# Designing a minibinder against DarP

The target is the dual-action ribosomal maturation protein DarP from Gammaproteobacteria.

Target sequence: MNEFDPDFEPPSKSQLKREAEALQKLGEALIDLSPELLAPLSLPDNLLDALEQARHIKQHGARKRQIQYIGKLMRGIDPAPIRALLEERQRAQRQQAKRLHVIEAWRDRLIKEGDEAMGALIDTYPEADRAELRQLIRNAQRERDTGKPAGAGRKLFRFVQALDGREA

Starting minibinder: SMSEEERAARIVDIEVVIRYIERMIREIIERARSGEGSEDDRRELRRLLRALRAYIRLLRRLQQ

Here is the predicted structure of the unmutated complex.
Amino acid sequence: MNEFDPDFEPPSKSQLKREAEALQKLGEALIDLSPELLAPLSLPDNLLDALEQARHIKQHGARKRQIQYIGKLMRGIDPAPIRALLEERQRAQRQQAKRLHVIEAWRDRLIKEGDEAMGALIDTYPEADRAELRQLIRNAQRERDTGKPAGAGRKLFRFVQALDGREA
Amino acid sequence: SMSEEERAARIVDIEVVIRYIERMIREIIERARSGEGSEDDRRELRRLLRALRAYIRLLRRLQQ
């Protein structure tokens, strides 16, 4: 075959390897997804079984061989819906991390600045219970000053989180 | 029982699924409006609507 078609140029080994590795990485990403995330993808039963088996393999060599097998099974399906779901998940996770960092920043500022930060928070969230907030701030400041964990910082964090997480 | 961090992460994932299903439904509806709808689309729409209801119920349970 190749001897009789001198113009034939097969895909490079590097190109084939990158394509296979990308599909295998996509399949590997499915292993950590919950059944709730997997269900709307309507994956074939053999792939679902292979993913479940991979979750229980602790030995790295055996797990790596299972991931390679998953990559083989991925060749038989359209990867576009899988990519779309994983991209949406990654976007959602980044937004949640960003929200948590904002809440942490409020907690730290409330502890550091007290009444000034409390005023700023209430300007942002007018529905906030001022008396409860003041008590939570005082408790968190006391906890920091004594160095004895009592969960006061966590309670202040949750108070702010509830304000930010409410959509009303 | 489930930790608060695990619960929050699971809620984010269920919201992702709901948005994904809603997007799939919109795409089916748009194909139908442009005259490109199919019998397979009708069958898929029914499955997606059933799934959407189930995930909304699950989300509400996790938020209680």
């Amino acid at each position: 075959m190749n001897e009789f078609d001198p113009d034939f140029e097969p895909p490079s080994k590097s190109q084939l390897k990158r394509e296979a590795e990308a599909l295998q990485k996509l399949g590997e990403a499915l292993i950590d997804l919950s059944p709730e995330l997997l269900a709307p993808l309507s994956l074939p039963d053999n792939l679902l079984d292979a993913l479940e088996q991979a979750r229980h393999i602790k030995q790295h060599g055996a797990r790596k061989r299972q991931i390679q097998y998953i990559g083989k099974l991925m060749r038989g399906i359209d990867p576009a819906p899988i990519r779309a779901l994983l991209e949406e998940r990654q976007r959602a996770q980044r937004q949640q991390a960003k929200r948590l960092h904002v809440i942490e920043a409020w907690r730290d500022r409330l502890i550091k600045e007290g009444d000034e930060a409390m005023g700023a928070l209430i300007d942002t969230y007018p529905e906030a219970d001022r008396a409860e907030l003041r008590q939570l701030i005082r408790n968190a400041q006391r906890e920091r000053d004594t160095g004895k964990p009592a969960g006061a910082g966590r309670k202040l964090f949750r108070f702010v989180q509830a304000l930010d997480g409410r959509e009303a | 029982s489930m930790s608060e961090e695990e619960r929050a992460a699971r809620i984010v994932d269920i919201e992702v699924v709901i948005r994904y299903i809603e997007r799939m439904i919109r795409e089916i509806i748009e194909r139908a409006r442009s005259g490109e709808g199919s019998e397979d689309d009708r069958r898929e729409l029914r499955r997606l609507l059933r799934a959407l209801r189930a995930y909304i119920r699950l989300l509400r349970r996790l938020q209680q």

All structures and outcomes here are computed, so even the plausible effects on binding are predictions, not measurements.

## 1. What does V16W do?

This mutant is far inferior by the score to the parent sequence, meaning the best design so far. Val16, on the binder's first helix, lies against target Glu88 and Arg89. With tryptophan there, no reliable complex is predicted, perhaps because the large ring cannot fit.

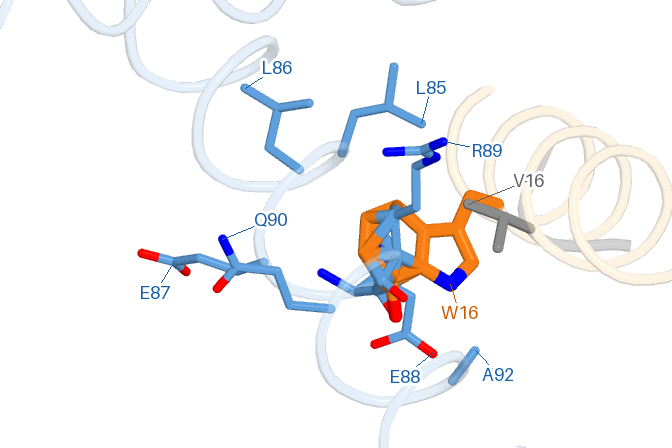
V16W near target Leu85, Glu88, Arg89 and Ala92, with the old side chain gray, the new one orange and target residues blue. The close-ups each come from a single predicted structure, whose polar contacts are dashed; the description keeps to bonds found in a majority of the models.

## 2. How do E5Q, D13F and R23I fare together?

By the score, they are far inferior, and the binder's placement becomes uncertain. In the parent sequence, Asp13 touches target Leu37 and forms a salt bridge with target Arg89, which phenylalanine cannot do. Binder Arg23 only grazes target Ala84, and binder Glu5 has no stable contact. Losing the bridge is a plausible cause, though no substitution is isolated.

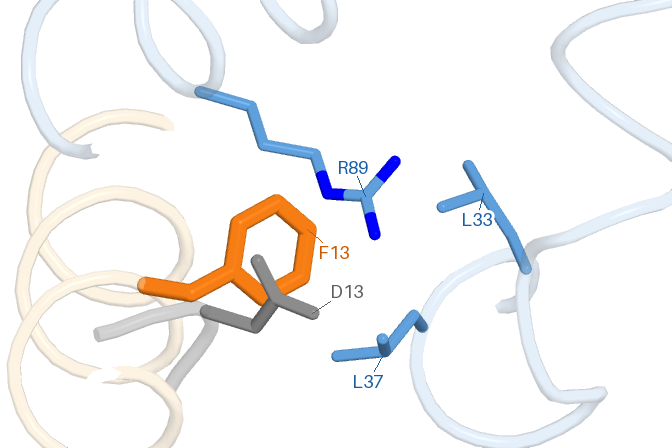
D13F with target Leu33, Leu37 and Arg89.

## 3. What happens with E5S?

The score is essentially unchanged, so the parent sequence stays. Neither glutamate nor serine holds a contact with the target from this early position in the first helix, which suggests its charge matters little.

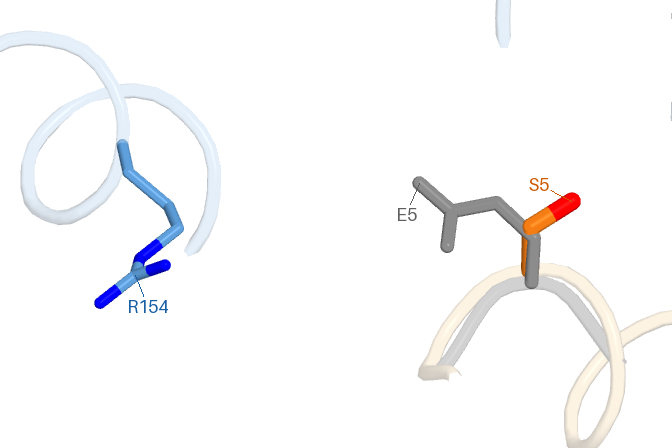
E5S with target Arg154.

## 4. What comes of E4Q, E5Y and D13G?

The mutant is far inferior by the score and has no dependable docking position. Binder Glu4 and Glu5 make no consistent contact, leaving D13G as the main suspect. Glycine has no side chain to meet target Leu37 or Arg89, and it tends to destabilize helices.

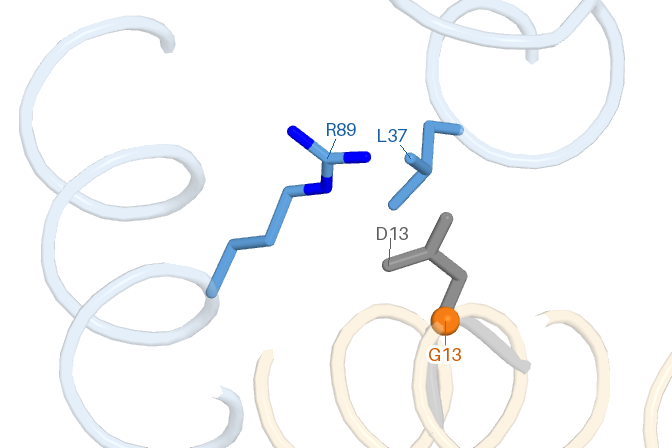
D13G, laid onto the earlier design's pose, with target Leu37 and Arg89.

## 5. How does Y20F change the design?

It is superior by the score and becomes the parent sequence. Tyr20, on the binder's first helix, rests on target Pro40 and Leu85. Phenylalanine keeps both and also reaches target Leu41, Pro81 and Ala84. This patch is nonpolar, so removing the hydroxyl probably lets the ring settle in without burying a polar group.

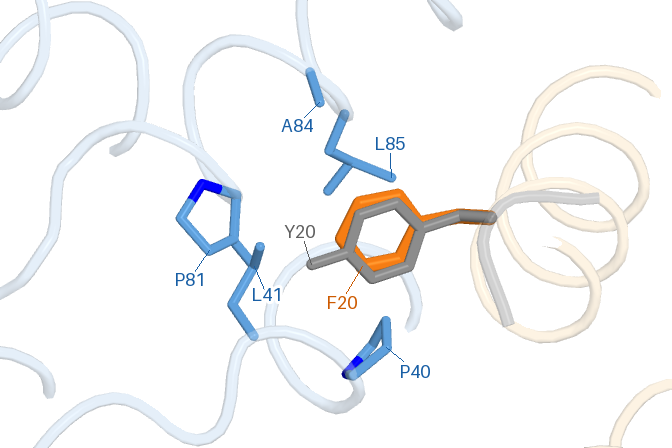
Y20F with target Pro40, Leu41, Pro81, Ala84 and Leu85.

## 6. What is the effect of L48Y, L49K and R57A?

The mutant is comparable by the score and is not kept. These second-helix positions start without lasting target contacts, and only the new Tyr48 brushes target Pro40. Elsewhere, gains and losses may offset each other: binder Asp13 gains a hydrogen bond to target Ser34 and binder Val16 reaches target Leu37, while binder Val12 leaves target Ala92 and Gln96.

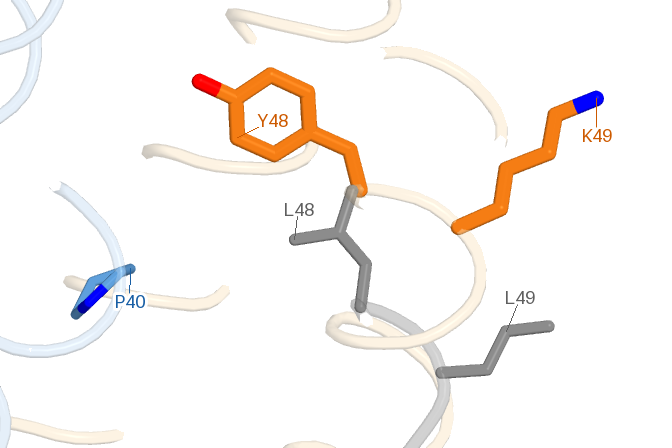
L48Y and L49K with target Pro40.

## 7. Where do F20L, R47L and Y55R lead?

They give a mutant far inferior by the score. Binder Leu20 retains only target Pro40 from the patch the ring covered. On the second helix, Leu47 cannot make arginine's hydrogen bond to target Ser42, and Arg55 loses tyrosine's bond to the backbone of target Glu36, merely skimming Glu36 and Ala39. Any of these losses could contribute.

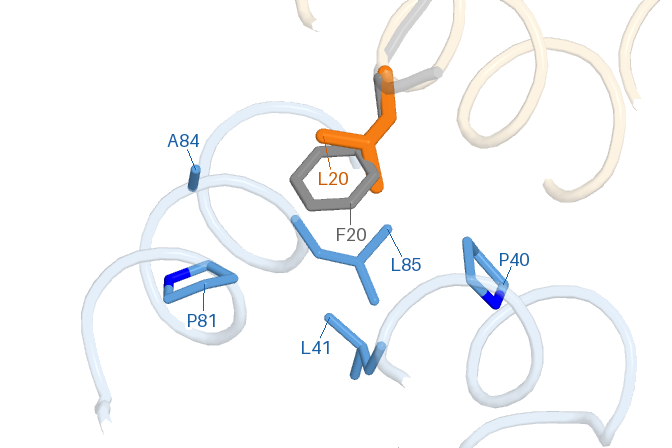
F20L with target Pro40, Leu41, Pro81, Ala84 and Leu85.

## 8. How does the binder respond to R10K, V12L and V17M?

By the score, this combination is far inferior. Binder Lys10 preserves the salt bridge to target Glu36, while Leu12 adds target Gln93 and Met17 adds target Leu85. However, binder Phe20 loses target Pro40 and Pro81, and binder Ile14 loses Glu36. The longer side chains may push the first helix out of place, though the cause is not isolated.

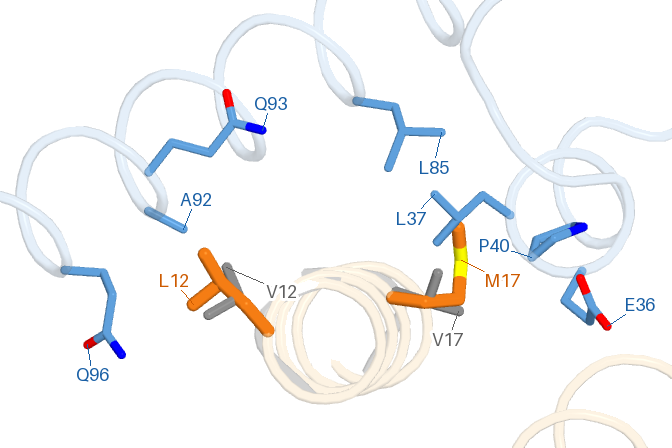
V17M and V12L with target Glu36, Leu37, Pro40, Leu85, Ala92, Gln93 and Gln96.

## 9. What does D13Y do alone?

This single substitution is far inferior by the score, with no trustworthy complex predicted. It trades the small acid beside target Leu37 and Arg89 for a bulky, uncharged ring. Together with the phenylalanine and glycine mutants, it suggests that binder position 13 needs aspartate's charge, its compact polar shape, or both.

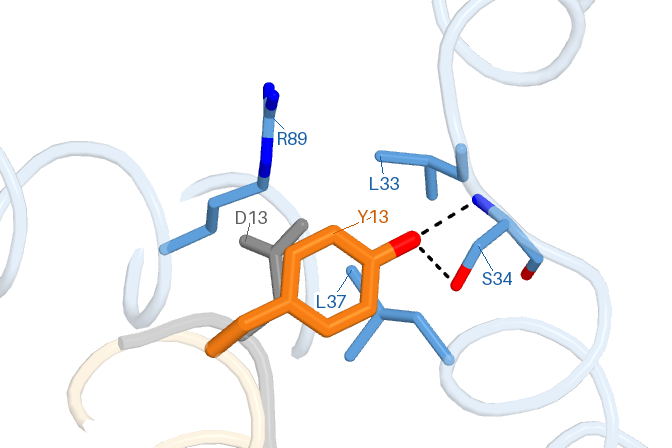
D13Y with target Leu33, Ser34, Leu37 and Arg89.

## 10. What follows from I21L?

The score hardly moves, and the parent sequence is retained. At this first-helix position, isoleucine and leucine both just graze target Pro40. They are alike in size and hydrophobicity, so the interface probably sees little difference.

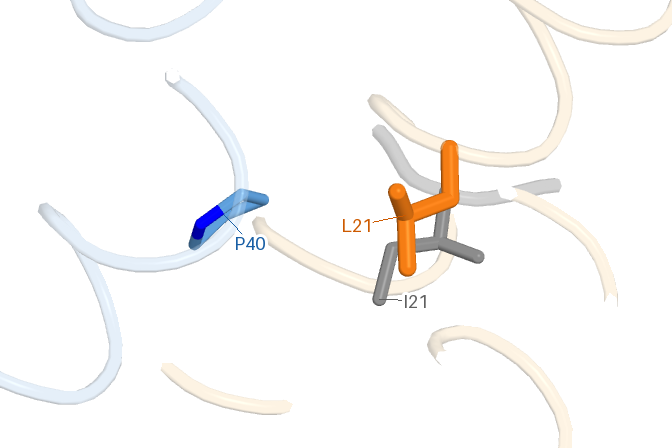
I21L with target Pro40.

## 11. How do V16I, R47Q and Y55A perform?

The result is far inferior by the score. Binder Ile16 keeps target Glu88 and Arg89 and adds Ala92, but neighboring Val17 loses target Pro40. Gln47 and Ala55 give up the second helix's hydrogen bonds to target Ser42 and the Glu36 backbone. Binder Leu58 now meets Glu36, apparently without compensating. Lost anchoring and crowding at position 16 are both possible explanations.

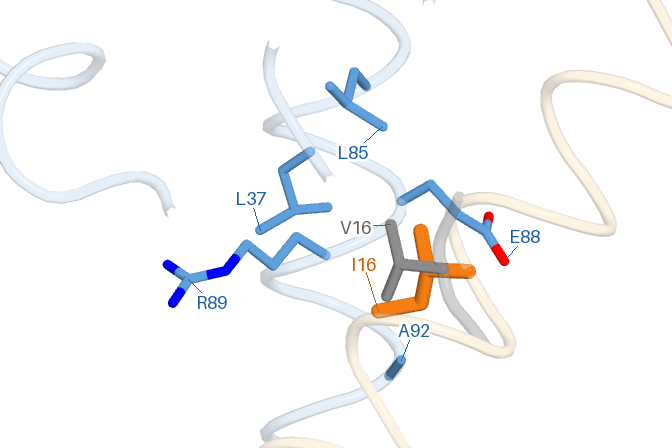
V16I with target Leu37, Leu85, Glu88, Arg89 and Ala92.

## 12. What happens with I14A, F20H and R47L?

This mutant is far inferior by the score. Binder Ala14 no longer reaches target Glu36, Leu47 lacks the bond to target Ser42, and His20 holds only target Leu85. A polar ring likely suits that nonpolar patch poorly, although the effects cannot be separated. Every mutant replacing Arg47 has scored much lower, but always alongside other interface changes.

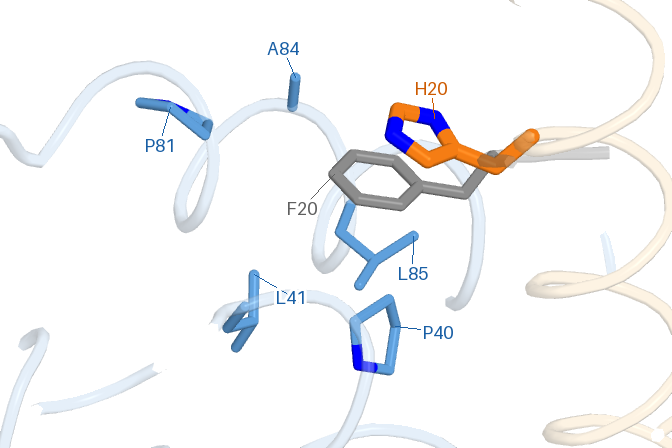
F20H with target Pro40, Leu41, Pro81, Ala84 and Leu85.

## 13. What do I21L, D40Q and L48Y do together?

The mutant is superior by the score, and all three substitutions enter the parent sequence. Binder Leu21 still skims target Pro40, Tyr48 lightly touches target Pro40 and Pro81, and position 40 on the second helix stays out of contact. Binder Arg23 now rests on target Ala84.

The shifts at binder Val12, Asp13 and Val16 repeat those of mutant 6, which brought no gain, so the contacts do not clearly explain the improvement. D40Q is the only new substitution, but it is never tested alone.

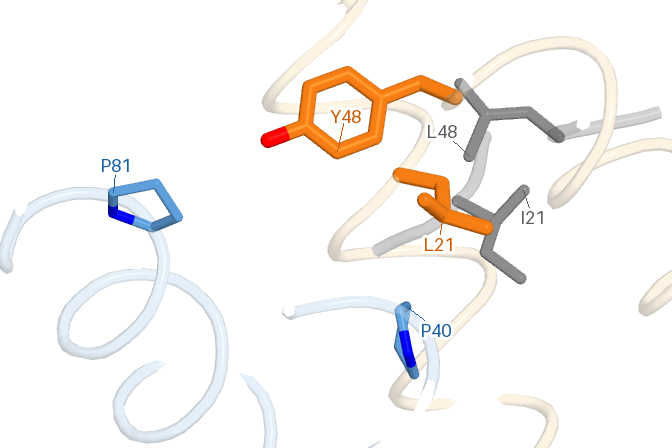
I21L and L48Y with target Pro40 and Pro81.

## 14. What is the result of E22Q?

It is level with the parent sequence by the score and is not adopted. Neither side chain at this first-helix position engages the target, so removing the charge probably leaves the interface undisturbed.

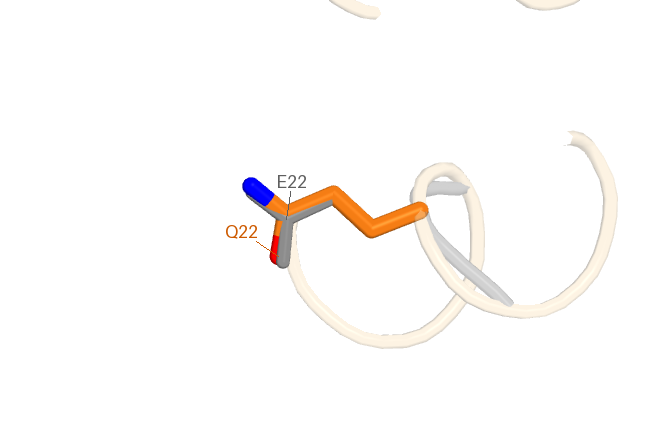
E22Q, with no target residue close enough to be drawn.

## 15. How do S3T, I14A and Y55F turn out?

By the score they make little difference, and the parent sequence stands. Binder position 3, in a loop, stays clear of the target. Ala14 loses target Glu36, while binder Arg10 and Leu58 gain packing against it. Phe55 gives up the backbone hydrogen bond but lies against target Glu36 and Pro40. Since the mutants with arginine or alanine at 55 fare much worse, the ring may matter more than its hydroxyl.

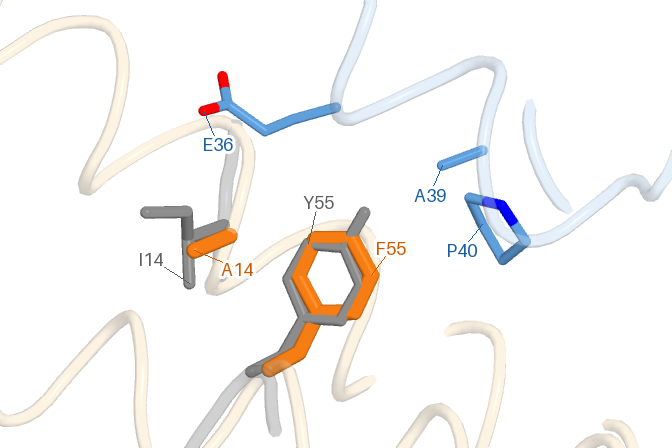
Y55F and I14A with target Glu36, Ala39 and Pro40.

## 16. What does A51Y do?

The mutant is about equal by the score and is not kept. Where alanine on the second helix made no contact, Tyr51 lies against target Ala39 and Pro40 and hydrogen-bonds to the Ala39 backbone. Binder Phe20 loses Pro40, however, so the new ring may simply trade one contact for another.

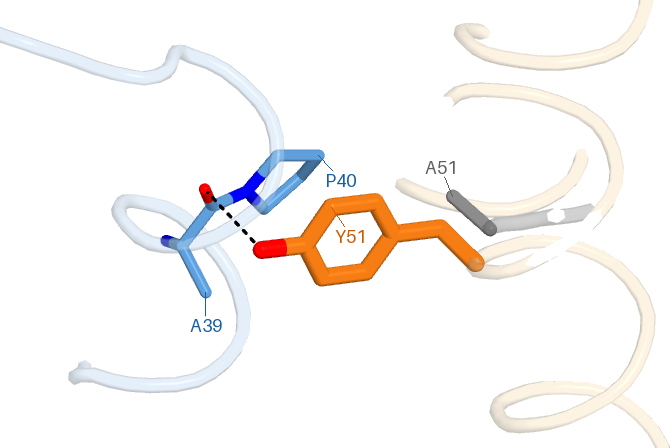
A51Y with target Ala39 and Pro40.

## What does DarP want from a binder?

The best design overall is mutant 13, which carries Y20F, I21L, D40Q and L48Y. It is far superior to the start by the score, and its interface is predicted with confidence.

Final sequence: SMSEEERAARIVDIEVVIRFLERMIREIIERARSGEGSEQDRRELRRYLRALRAYIRLLRRLQQ

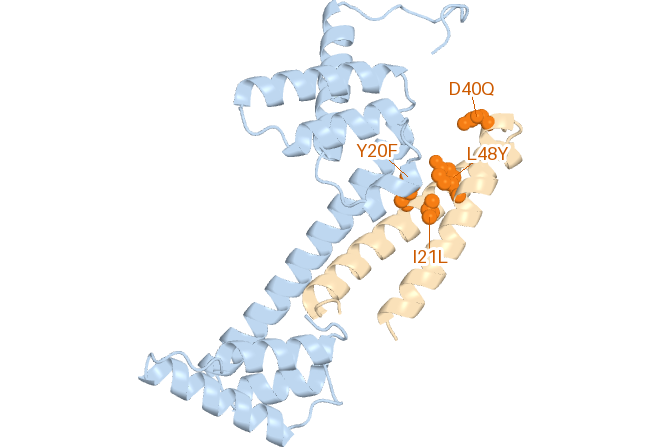
The whole final complex, with the target pale blue, the binder pale orange and side chains that differ from the start as orange spheres.

The predictions favor a nonpolar core on the binder's first helix. Phe20 covers target Pro40, Leu41, Pro81, Ala84 and Leu85, with binder Met24 also meeting Pro81. Compact Val16 and Val17 fit around target Leu37.

Polar side chains border this core. Binder Arg10 pairs with target Glu36, and binder Arg23 with target Glu87 and Glu88. Aspartate is favored at binder position 13, where it finally hydrogen-bonds to target Ser34 instead of bridging to Arg89. On the second helix, the predictions support Arg47, which bonds to target Ser42 and the Pro40 backbone, and an aromatic ring at 55 beside target Glu36.

They disfavor tyrosine at binder position 13 and tryptophan at 16, and prefer phenylalanine to tyrosine at 20. With less certainty, since these come in combinations, they argue against phenylalanine or glycine at 13, leucine or histidine at 20, and longer side chains at 12 and 17. Added contacts bring no predicted gain in the mutants where Phe20 loses its hold on target Pro40.